The target is killer suppression protein HigA from Tannerella, or possibly one domain of it.

Target sequence: MHLFFANSQLEKLCTSHERAVKKYGARCADILFYRLMQMEEAKDLVELSQQAGRFHSLAGNRKGQWACSLLGGLRLIFVPGAHGEMVLKEITAPYLTITEITDYHH

The starting binder, an antibody Fv: VH: EVQLVQSGAEVKKPGASVKVSCKASGYTFTRSIFHWVRQAPGQGLEWIGGIRLFVGRTVYRRKFQGRVTMTADTSTSTVYMELSSLRSEDTAVYYCAREKTKPTLNVWGQGTLVTVSS VL: DVQVTQSPSSLSASVGDRVTITCRSSQSVDEDDLDIILSWYLHKPGKAPQLLIYETSKRESGVPDRFSGSGSGTDFTLTISSLQPEDFATYYCMQSDITTATFGQGTKVEIK

A model of the two together, with the target as the first chain:
Amino acid sequence: MHLFFANSQLEKLCTSHERAVKKYGARCADILFYRLMQMEEAKDLVELSQQAGRFHSLAGNRKGQWACSLLGGLRLIFVPGAHGEMVLKEITAPYLTITEITDYHH
Amino acid sequence: EVQLVQSGAEVKKPGASVKVSCKASGYTFTRSIFHWVRQAPGQGLEWIGGIRLFVGRTVYRRKFQGRVTMTADTSTSTVYMELSSLRSEDTAVYYCAREKTKPTLNVWGQGTLVTVSS
Amino acid sequence: DVQVTQSPSSLSASVGDRVTITCRSSQSVDEDDLDIILSWYLHKPGKAPQLLIYETSKRESGVPDRFSGSGSGTDFTLTISSLQPEDFATYYCMQSDITTATFGQGTKVEIK
């Protein structure tokens, strides 16, 4: 799938391994870039959800969002669709937008 | 179908360097992770290191740190492993192998025999 | 460094025998969250190694169903339910993550 980024900070972190290492450490940066590779290689969210890394849809106040695991409690959050276009029609969208890197568990 | 074709056998003297090539076909090269594995006579498989083309990053087993360099040429879909300061114990068959979305070696080259002798 | 130990180092068996090879890793496998996985390979002289089992128990495409993998944590097993003539080879477990990989020392399965 093709990847888009919600803001320039996320784009810099997700396109520069060095910057990701500075912010998250080497191990987490390696996992982040592995997740990005999985997302680019998968044809759709069905295929992606079957891979390691706990790719799954979110519920509650994050309904319509998806997550996968990084190191520890960190999660990579994304939505189906390109910049400015939210395609919630099905999990067949060819685009993903990275929206957040966050720790759910405090 | 993905194939990995390696360069031919090499004979080297101690202290020399060797550069083995591995050409990939039938696949998106820039999204792949390639590994190098060797087997010395009478020994088991030994992981040397890997190169992650998506980020241009290499990781080497500590034993080889400082003697091995892994590079890639995207225009020819070829990865390289260069091993320097060769010793007789570096005599081995060298394999390249590919990983895609799992930390497993699911596609292998045919192997390259490197002989280090006086 | 991760240590991976196989048992036995070699064994002799006949066609039709059930063969069991064990593998122990110094690092716990976590295939869901951490991408720390256990895989099994077959290697014959003059051939490239071949992936048999990934993620502990999943068979690679084209691998016969007589090959099965099991285990969890640090202890794993490859089983060949009925040994065939083409199965005489050396078998390796490999523990890997997205950064590094470590092979066991190998188990040579020889004809009795």

The site is largely helical, including target H17 and the stretch from R27 to E41. It extends to a loop around A52 to R54 and a strand around S69.

Numbering runs sequentially along each chain. All structures and changes in binding here come from computation, not experiment.

Problem 1. Light-chain L34 only grazes target R27. True or false: compared with the starting design, L34→G changes predicted binding very little.

Solution. False; predicted binding improves, and the swap is kept. G34 lies lightly against target R35, A52 and G53, while light-chain D33 gains a backbone hydrogen bond to target R35 and packs against S69. Glycine's flexibility may let the loop settle differently.

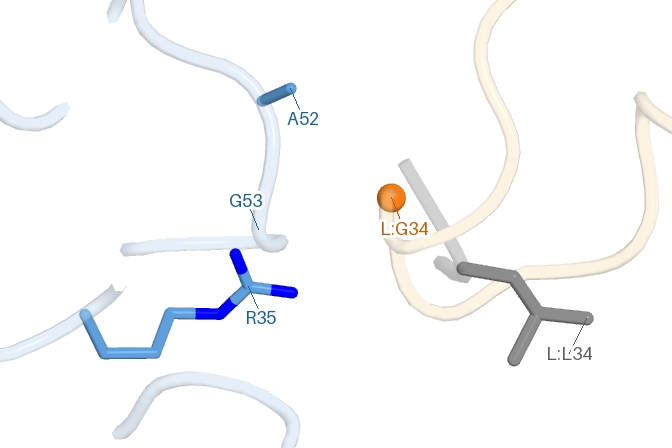
Light-chain L34→G, old side chain gray and new residue orange, with target R35, A52 and G53 in blue. Dashes in these pictures mark polar contacts in a single prediction; the discussion ignores those that don't recur across predictions.

Problem 2. Light-chain E55 brushes target A52, and light-chain T99 hydrogen-bonds to target D30. True or false: E55→V + T99→R is predicted to bind less tightly than the best design so far.

Solution. True, modelled binding is weaker, so both are dropped. V55 has no lasting contact, and R99 forms a salt bridge with target D30. Heavy-chain R52 and R57 lose contacts there, suggesting crowding, though this step cannot separate the swaps.

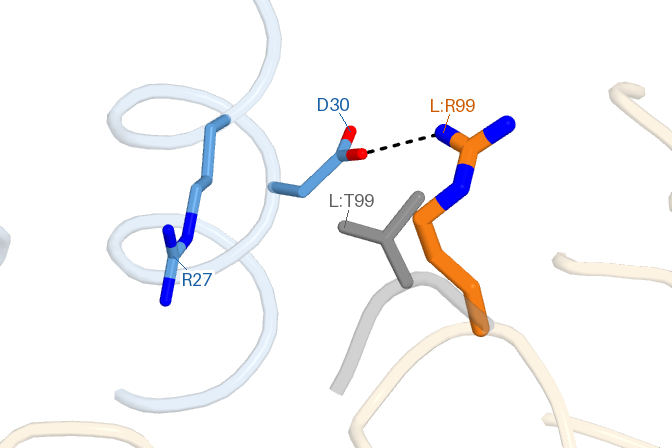
Light-chain T99→R with target R27 and D30.

Problem 3. Light-chain T99→R alone replaces the threonine bonded to target D30. Is it a help, a hindrance or neither for predicted binding?

Solution. A large predicted hindrance, and it is discarded. No reliable bound structure emerges, so contacts cannot explain the loss. Arginine may be too long here.

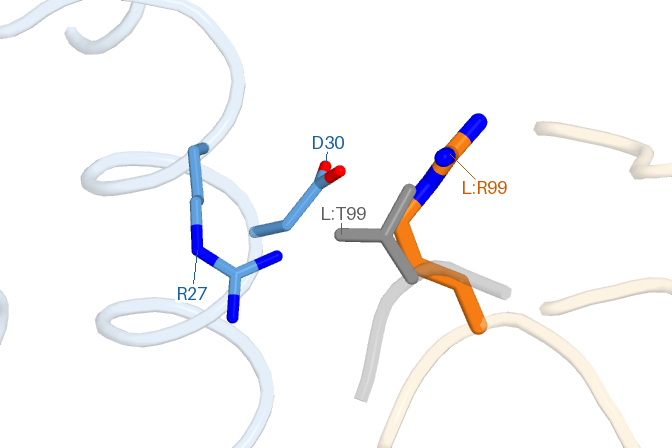
Light-chain T99→R beside target R27 and D30.

Problem 4. Heavy-chain R57 touches target H17 and salt-bridges D30; heavy-chain P103 rests on target Y34. Is R57→Y + P103→A predicted to strengthen or weaken binding?

Solution. It is predicted to weaken it greatly, and neither swap stays. The complex is too uncertain to read contacts from, and neither swap can be singled out.

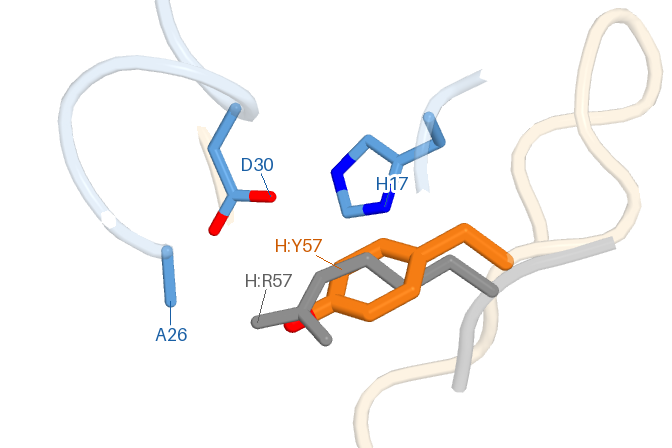
Heavy-chain R57→Y with target H17, A26 and D30.

Problem 5. Light-chain I98 packs against target Y34. Can I98→V out-bind the best design so far in the prediction?

Solution. No, it is predicted to fall short, so I98 stays. V98 touches target D30, I31 and Y34, but light-chain contacts with target S69 and R27 are lost elsewhere. The shorter side chain may shift neighbouring loops.

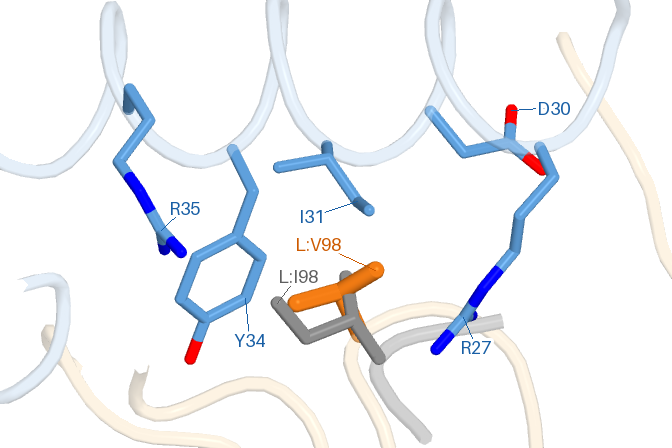
Light-chain I98→V with target R27, D30, I31, Y34 and R35.

Problem 6. Heavy-chain R57 lies against target H17 and pairs with D30's charge. Say what R57→W does to the modelled interaction.

Solution. It loosens the modelled interaction sharply and is dropped. Tryptophan touches both residues without the salt bridge, and heavy-chain R52 loses its hold on target D30. The bulky ring probably disturbs this corner.

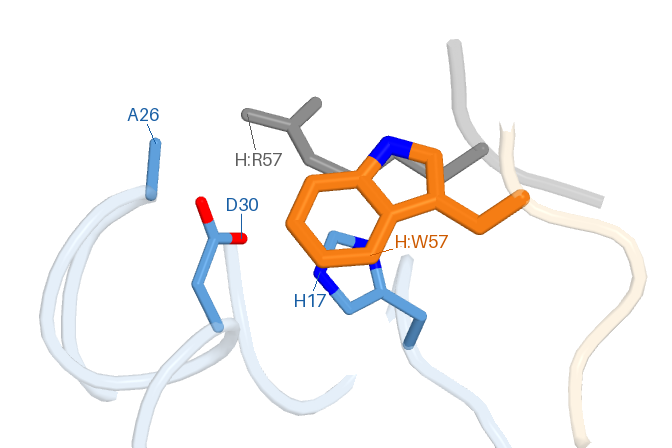
Heavy-chain R57→W with target H17, A26 and D30.

Problem 7. Light-chain D97 holds target R27 through packing, a salt bridge and a backbone hydrogen bond. True or false: D97→Q changes predicted binding very little.

Solution. False; predicted binding deteriorates, so D97 stays. Glutamine scarcely reaches target R27, and light-chain T99 loses its hydrogen bond to target D30. A short, acidic side chain seems to position this loop.

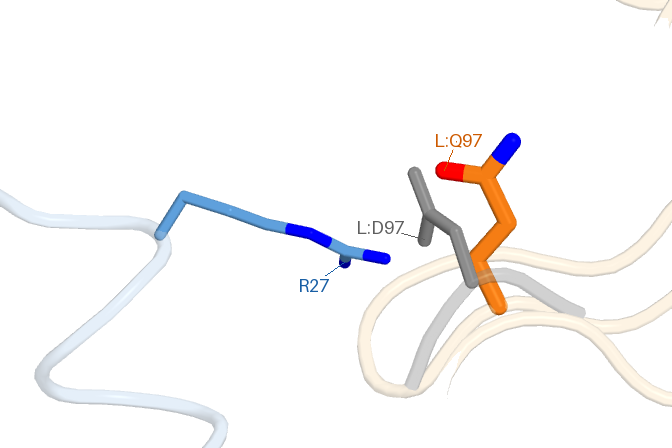
Light-chain D97→Q with target R27.

Problem 8. Heavy-chain R52 touches target D30 and hydrogen-bonds to its backbone. True or false: R52→W is expected to bind less tightly than the best design so far.

Solution. False; it is expected to bind more tightly and is carried forward. W52 lies against target D30, F33 and Y34. Its broad ring likely suits this aromatic helix face.

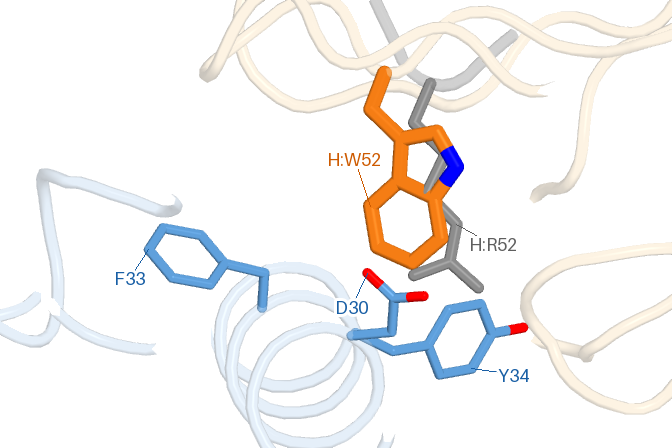
Heavy-chain R52→W with target D30, F33 and Y34.

Problem 9. Heavy-chain R57 still touches target H17 and salt-bridges D30. What is your verdict on R57→D: help, hindrance or neither?

Solution. A large hindrance to predicted binding, so R57 stays. Aspartate only skims target H17, and light-chain T99 loses its bond to target D30. Repulsion between the two acids is a plausible cause.

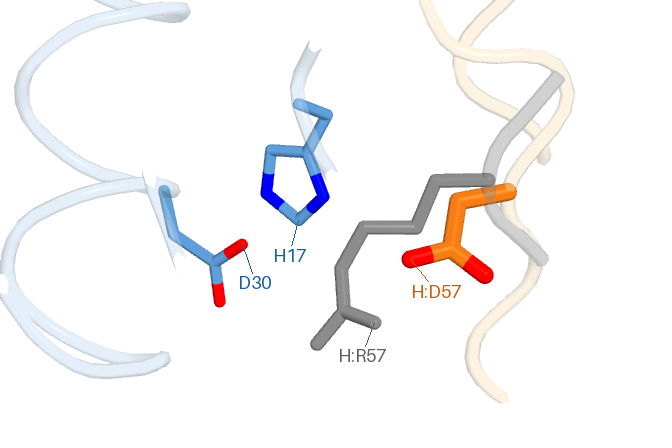
Heavy-chain R57→D with target H17 and D30.

Problem 10. Heavy-chain R31 and R57 salt-bridge target E40 and D30, respectively. Is R31→H + R57→L predicted to strengthen or weaken binding?

Solution. Neither; predicted binding stays about the same, and the pair is not kept. H31 hydrogen-bonds to target E40 and E41, while L57 grazes target H17 and D30. Heavy-chain W52 and F54 gain packing against target M37, perhaps offsetting the lost salt bridges.

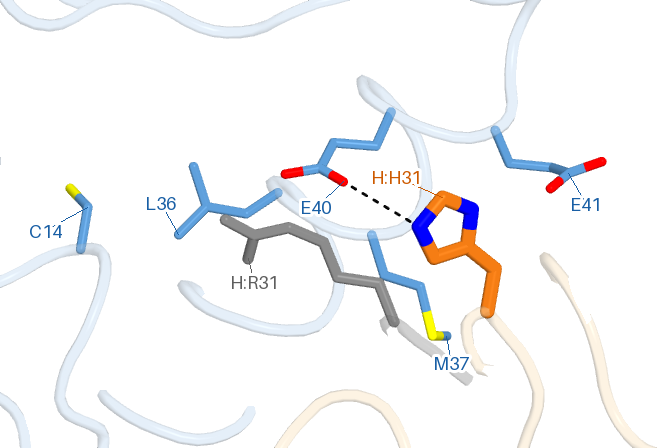
Heavy-chain R31→H with target C14, L36, M37, E40 and E41.

Problem 11. Light-chain D33 salt-bridges target R54 and touches S69. Can D33→E out-bind the best design so far in the model?

Solution. No, the prediction is a tie, so D33 stays. Glutamate keeps the salt bridge, hydrogen-bonds to target S69 and makes a backbone bond to R35. Either acid apparently serves.

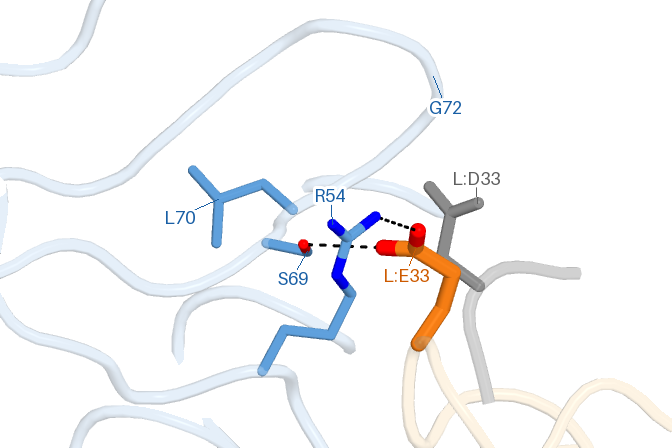
Light-chain D33→E with target R54, S69, L70 and G72.

Problem 12. Light-chain I36 hardly meets target R27. Say what I36→V does to the computed interaction.

Solution. Nothing notable; the computed interaction holds, and the swap is set aside. Valine makes no consistent target contact, suggesting that this side chain contributes little.

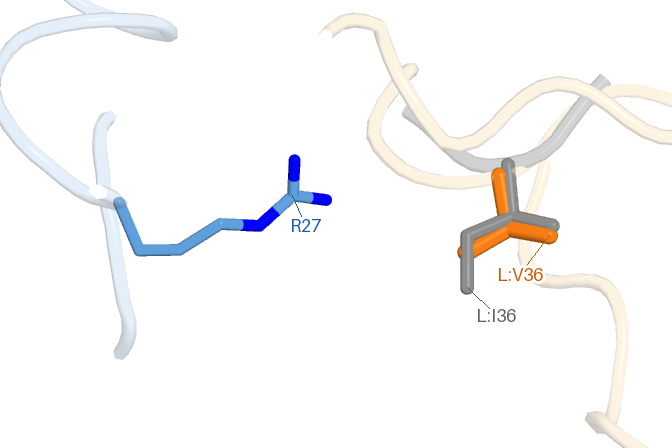
Light-chain I36→V with target R27.

Problem 13. Light-chain D33 pairs with target R54 and touches S69; light-chain I37 has no stable target contact. True or false: D33→R + I37→F changes predicted binding very little.

Solution. False; predicted binding improves, and both are kept. R33 hydrogen-bonds to the backbone of target L70 and G72, makes a backbone bond to R35, and packs against R54 despite their like charges. F37 rests on target A52. These contacts may outweigh the repulsion, but neither swap can take sole credit.

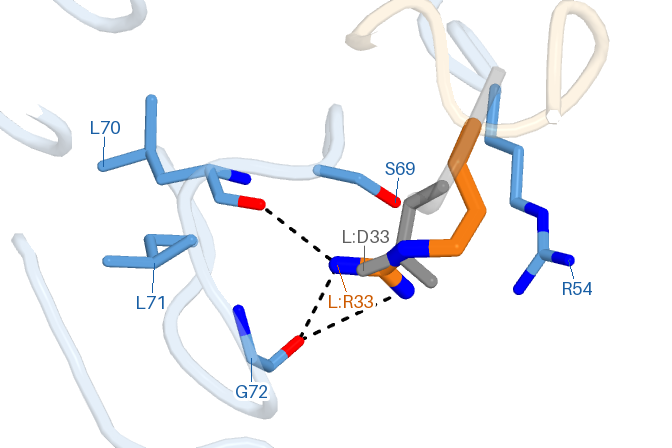
Light-chain D33→R with target R54, S69, L70, L71 and G72.

Problem 14. Heavy-chain R31 now bonds to target E40's backbone and salt-bridges E41. True or false: R31→N is predicted to bind less tightly than the best design so far.

Solution. False; predicted binding is roughly equal, and R31 stays. Asparagine touches and hydrogen-bonds to target E41, so a neutral polar contact appears sufficient.

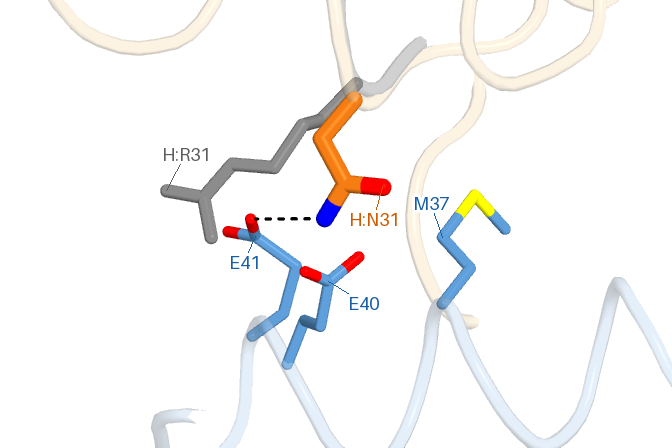
Heavy-chain R31→N with target M37, E40 and E41.

Problem 15. Light-chain D32 bonds backbone to backbone with target G53 and R54, and salt-bridges the latter. Is D32→E a help, a hindrance or neither?

Solution. Neither, really, for predicted binding, so D32 remains. Glutamate loses the salt bridge but keeps both backbone bonds, which may matter more.

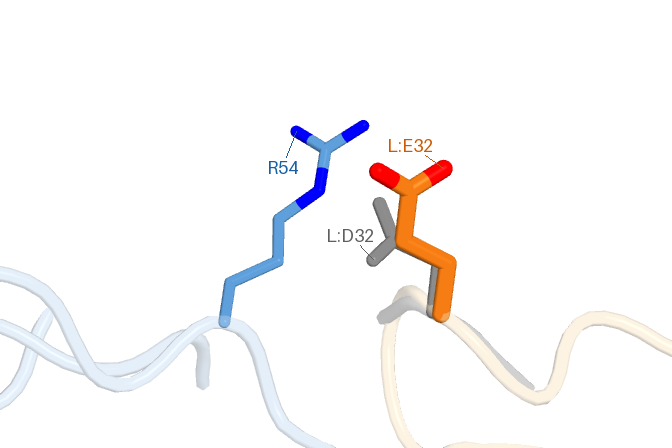
Light-chain D32→E with target R54.

Problem 16. Light-chain T99 touches and hydrogen-bonds to target D30. Is T99→I predicted to strengthen or weaken binding?

Solution. It is predicted to weaken it and is dropped. Isoleucine lacks the hydroxyl and only brushes target D30. Together with the arginine results, this suggests a preference for a small hydrogen-bond donor.

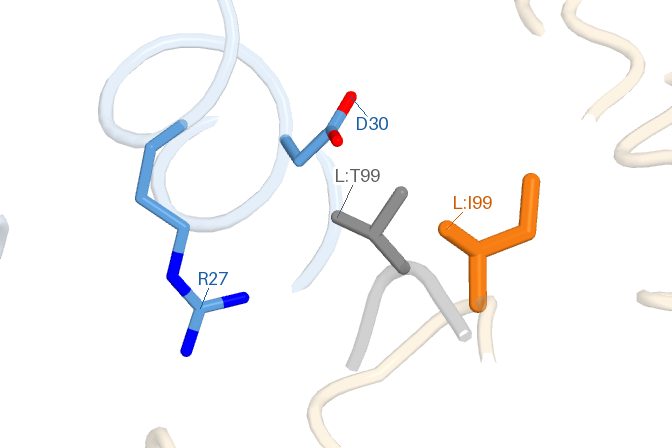
Light-chain T99→I with target R27 and D30.

Problem 17. Light-chain D35 makes a backbone hydrogen bond to target R27. Can D35→G out-bind the best design so far in the prediction?

Solution. No, predicted binding falls far short, so D35 stays. Glycine keeps that bond, so the local contacts do not explain the loss. Contacts shift elsewhere, with heavy-chain I33 leaving target M37. A second consecutive glycine may make the loop too flexible.

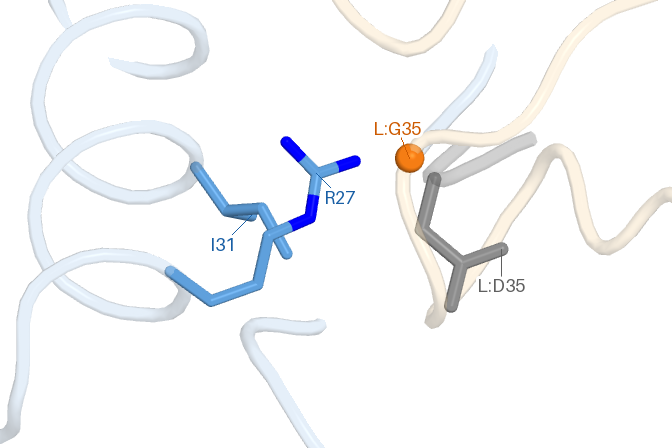
Light-chain D35→G with target R27 and I31.

The best design overall carries heavy-chain R52→W and light-chain D33→R + L34→G + I37→F. It is predicted to bind far better than the start, with a confidently modelled interface.

Final sequence: VH: EVQLVQSGAEVKKPGASVKVSCKASGYTFTRSIFHWVRQAPGQGLEWIGGIWLFVGRTVYRRKFQGRVTMTADTSTSTVYMELSSLRSEDTAVYYCAREKTKPTLNVWGQGTLVTVSS VL: DVQVTQSPSSLSASVGDRVTITCRSSQSVDEDRGDIFLSWYLHKPGKAPQLLIYETSKRESGVPDRFSGSGSGTDFTLTISSLQPEDFATYYCMQSDITTATFGQGTKVEIK

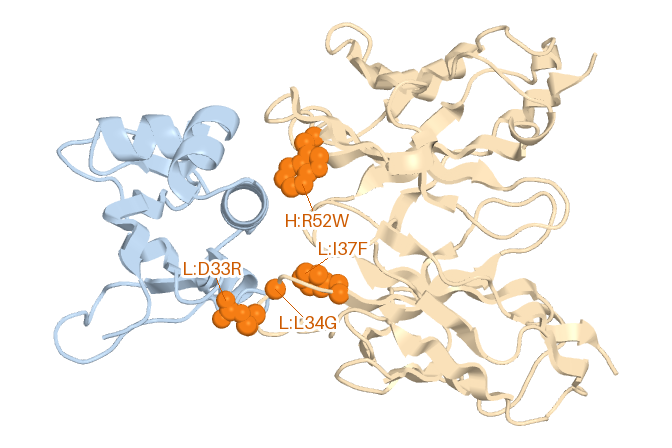
The final complex, target pale blue and binder pale orange, with side chains that differ from the start as orange spheres.

The predictions favor aromatic and hydrophobic side chains over target F33, Y34 and M37, supplied by heavy-chain I33, W52, F54, V55 and P103 and light-chain I98. Heavy-chain E99 and the backbone of K102 add hydrogen bonds to target Y34.

Around that core they favor polar partners: light-chain D97 for target R27, and light-chain T99 and heavy-chain R57 for target D30. Leucine at heavy-chain 57 is tolerated alongside H31 and W52, and heavy-chain 31 accepts a neutral polar residue. Toward the target's loop and strand, they favor light-chain G34, the R33 and F37 combination, and backbone bonds from light-chain 32.

They argue against a bulky aromatic or an acid at heavy-chain 57. On the light chain, they disfavor glycine at 35, glutamine at 97, the shorter valine at 98, and a long or purely hydrophobic side chain at 99.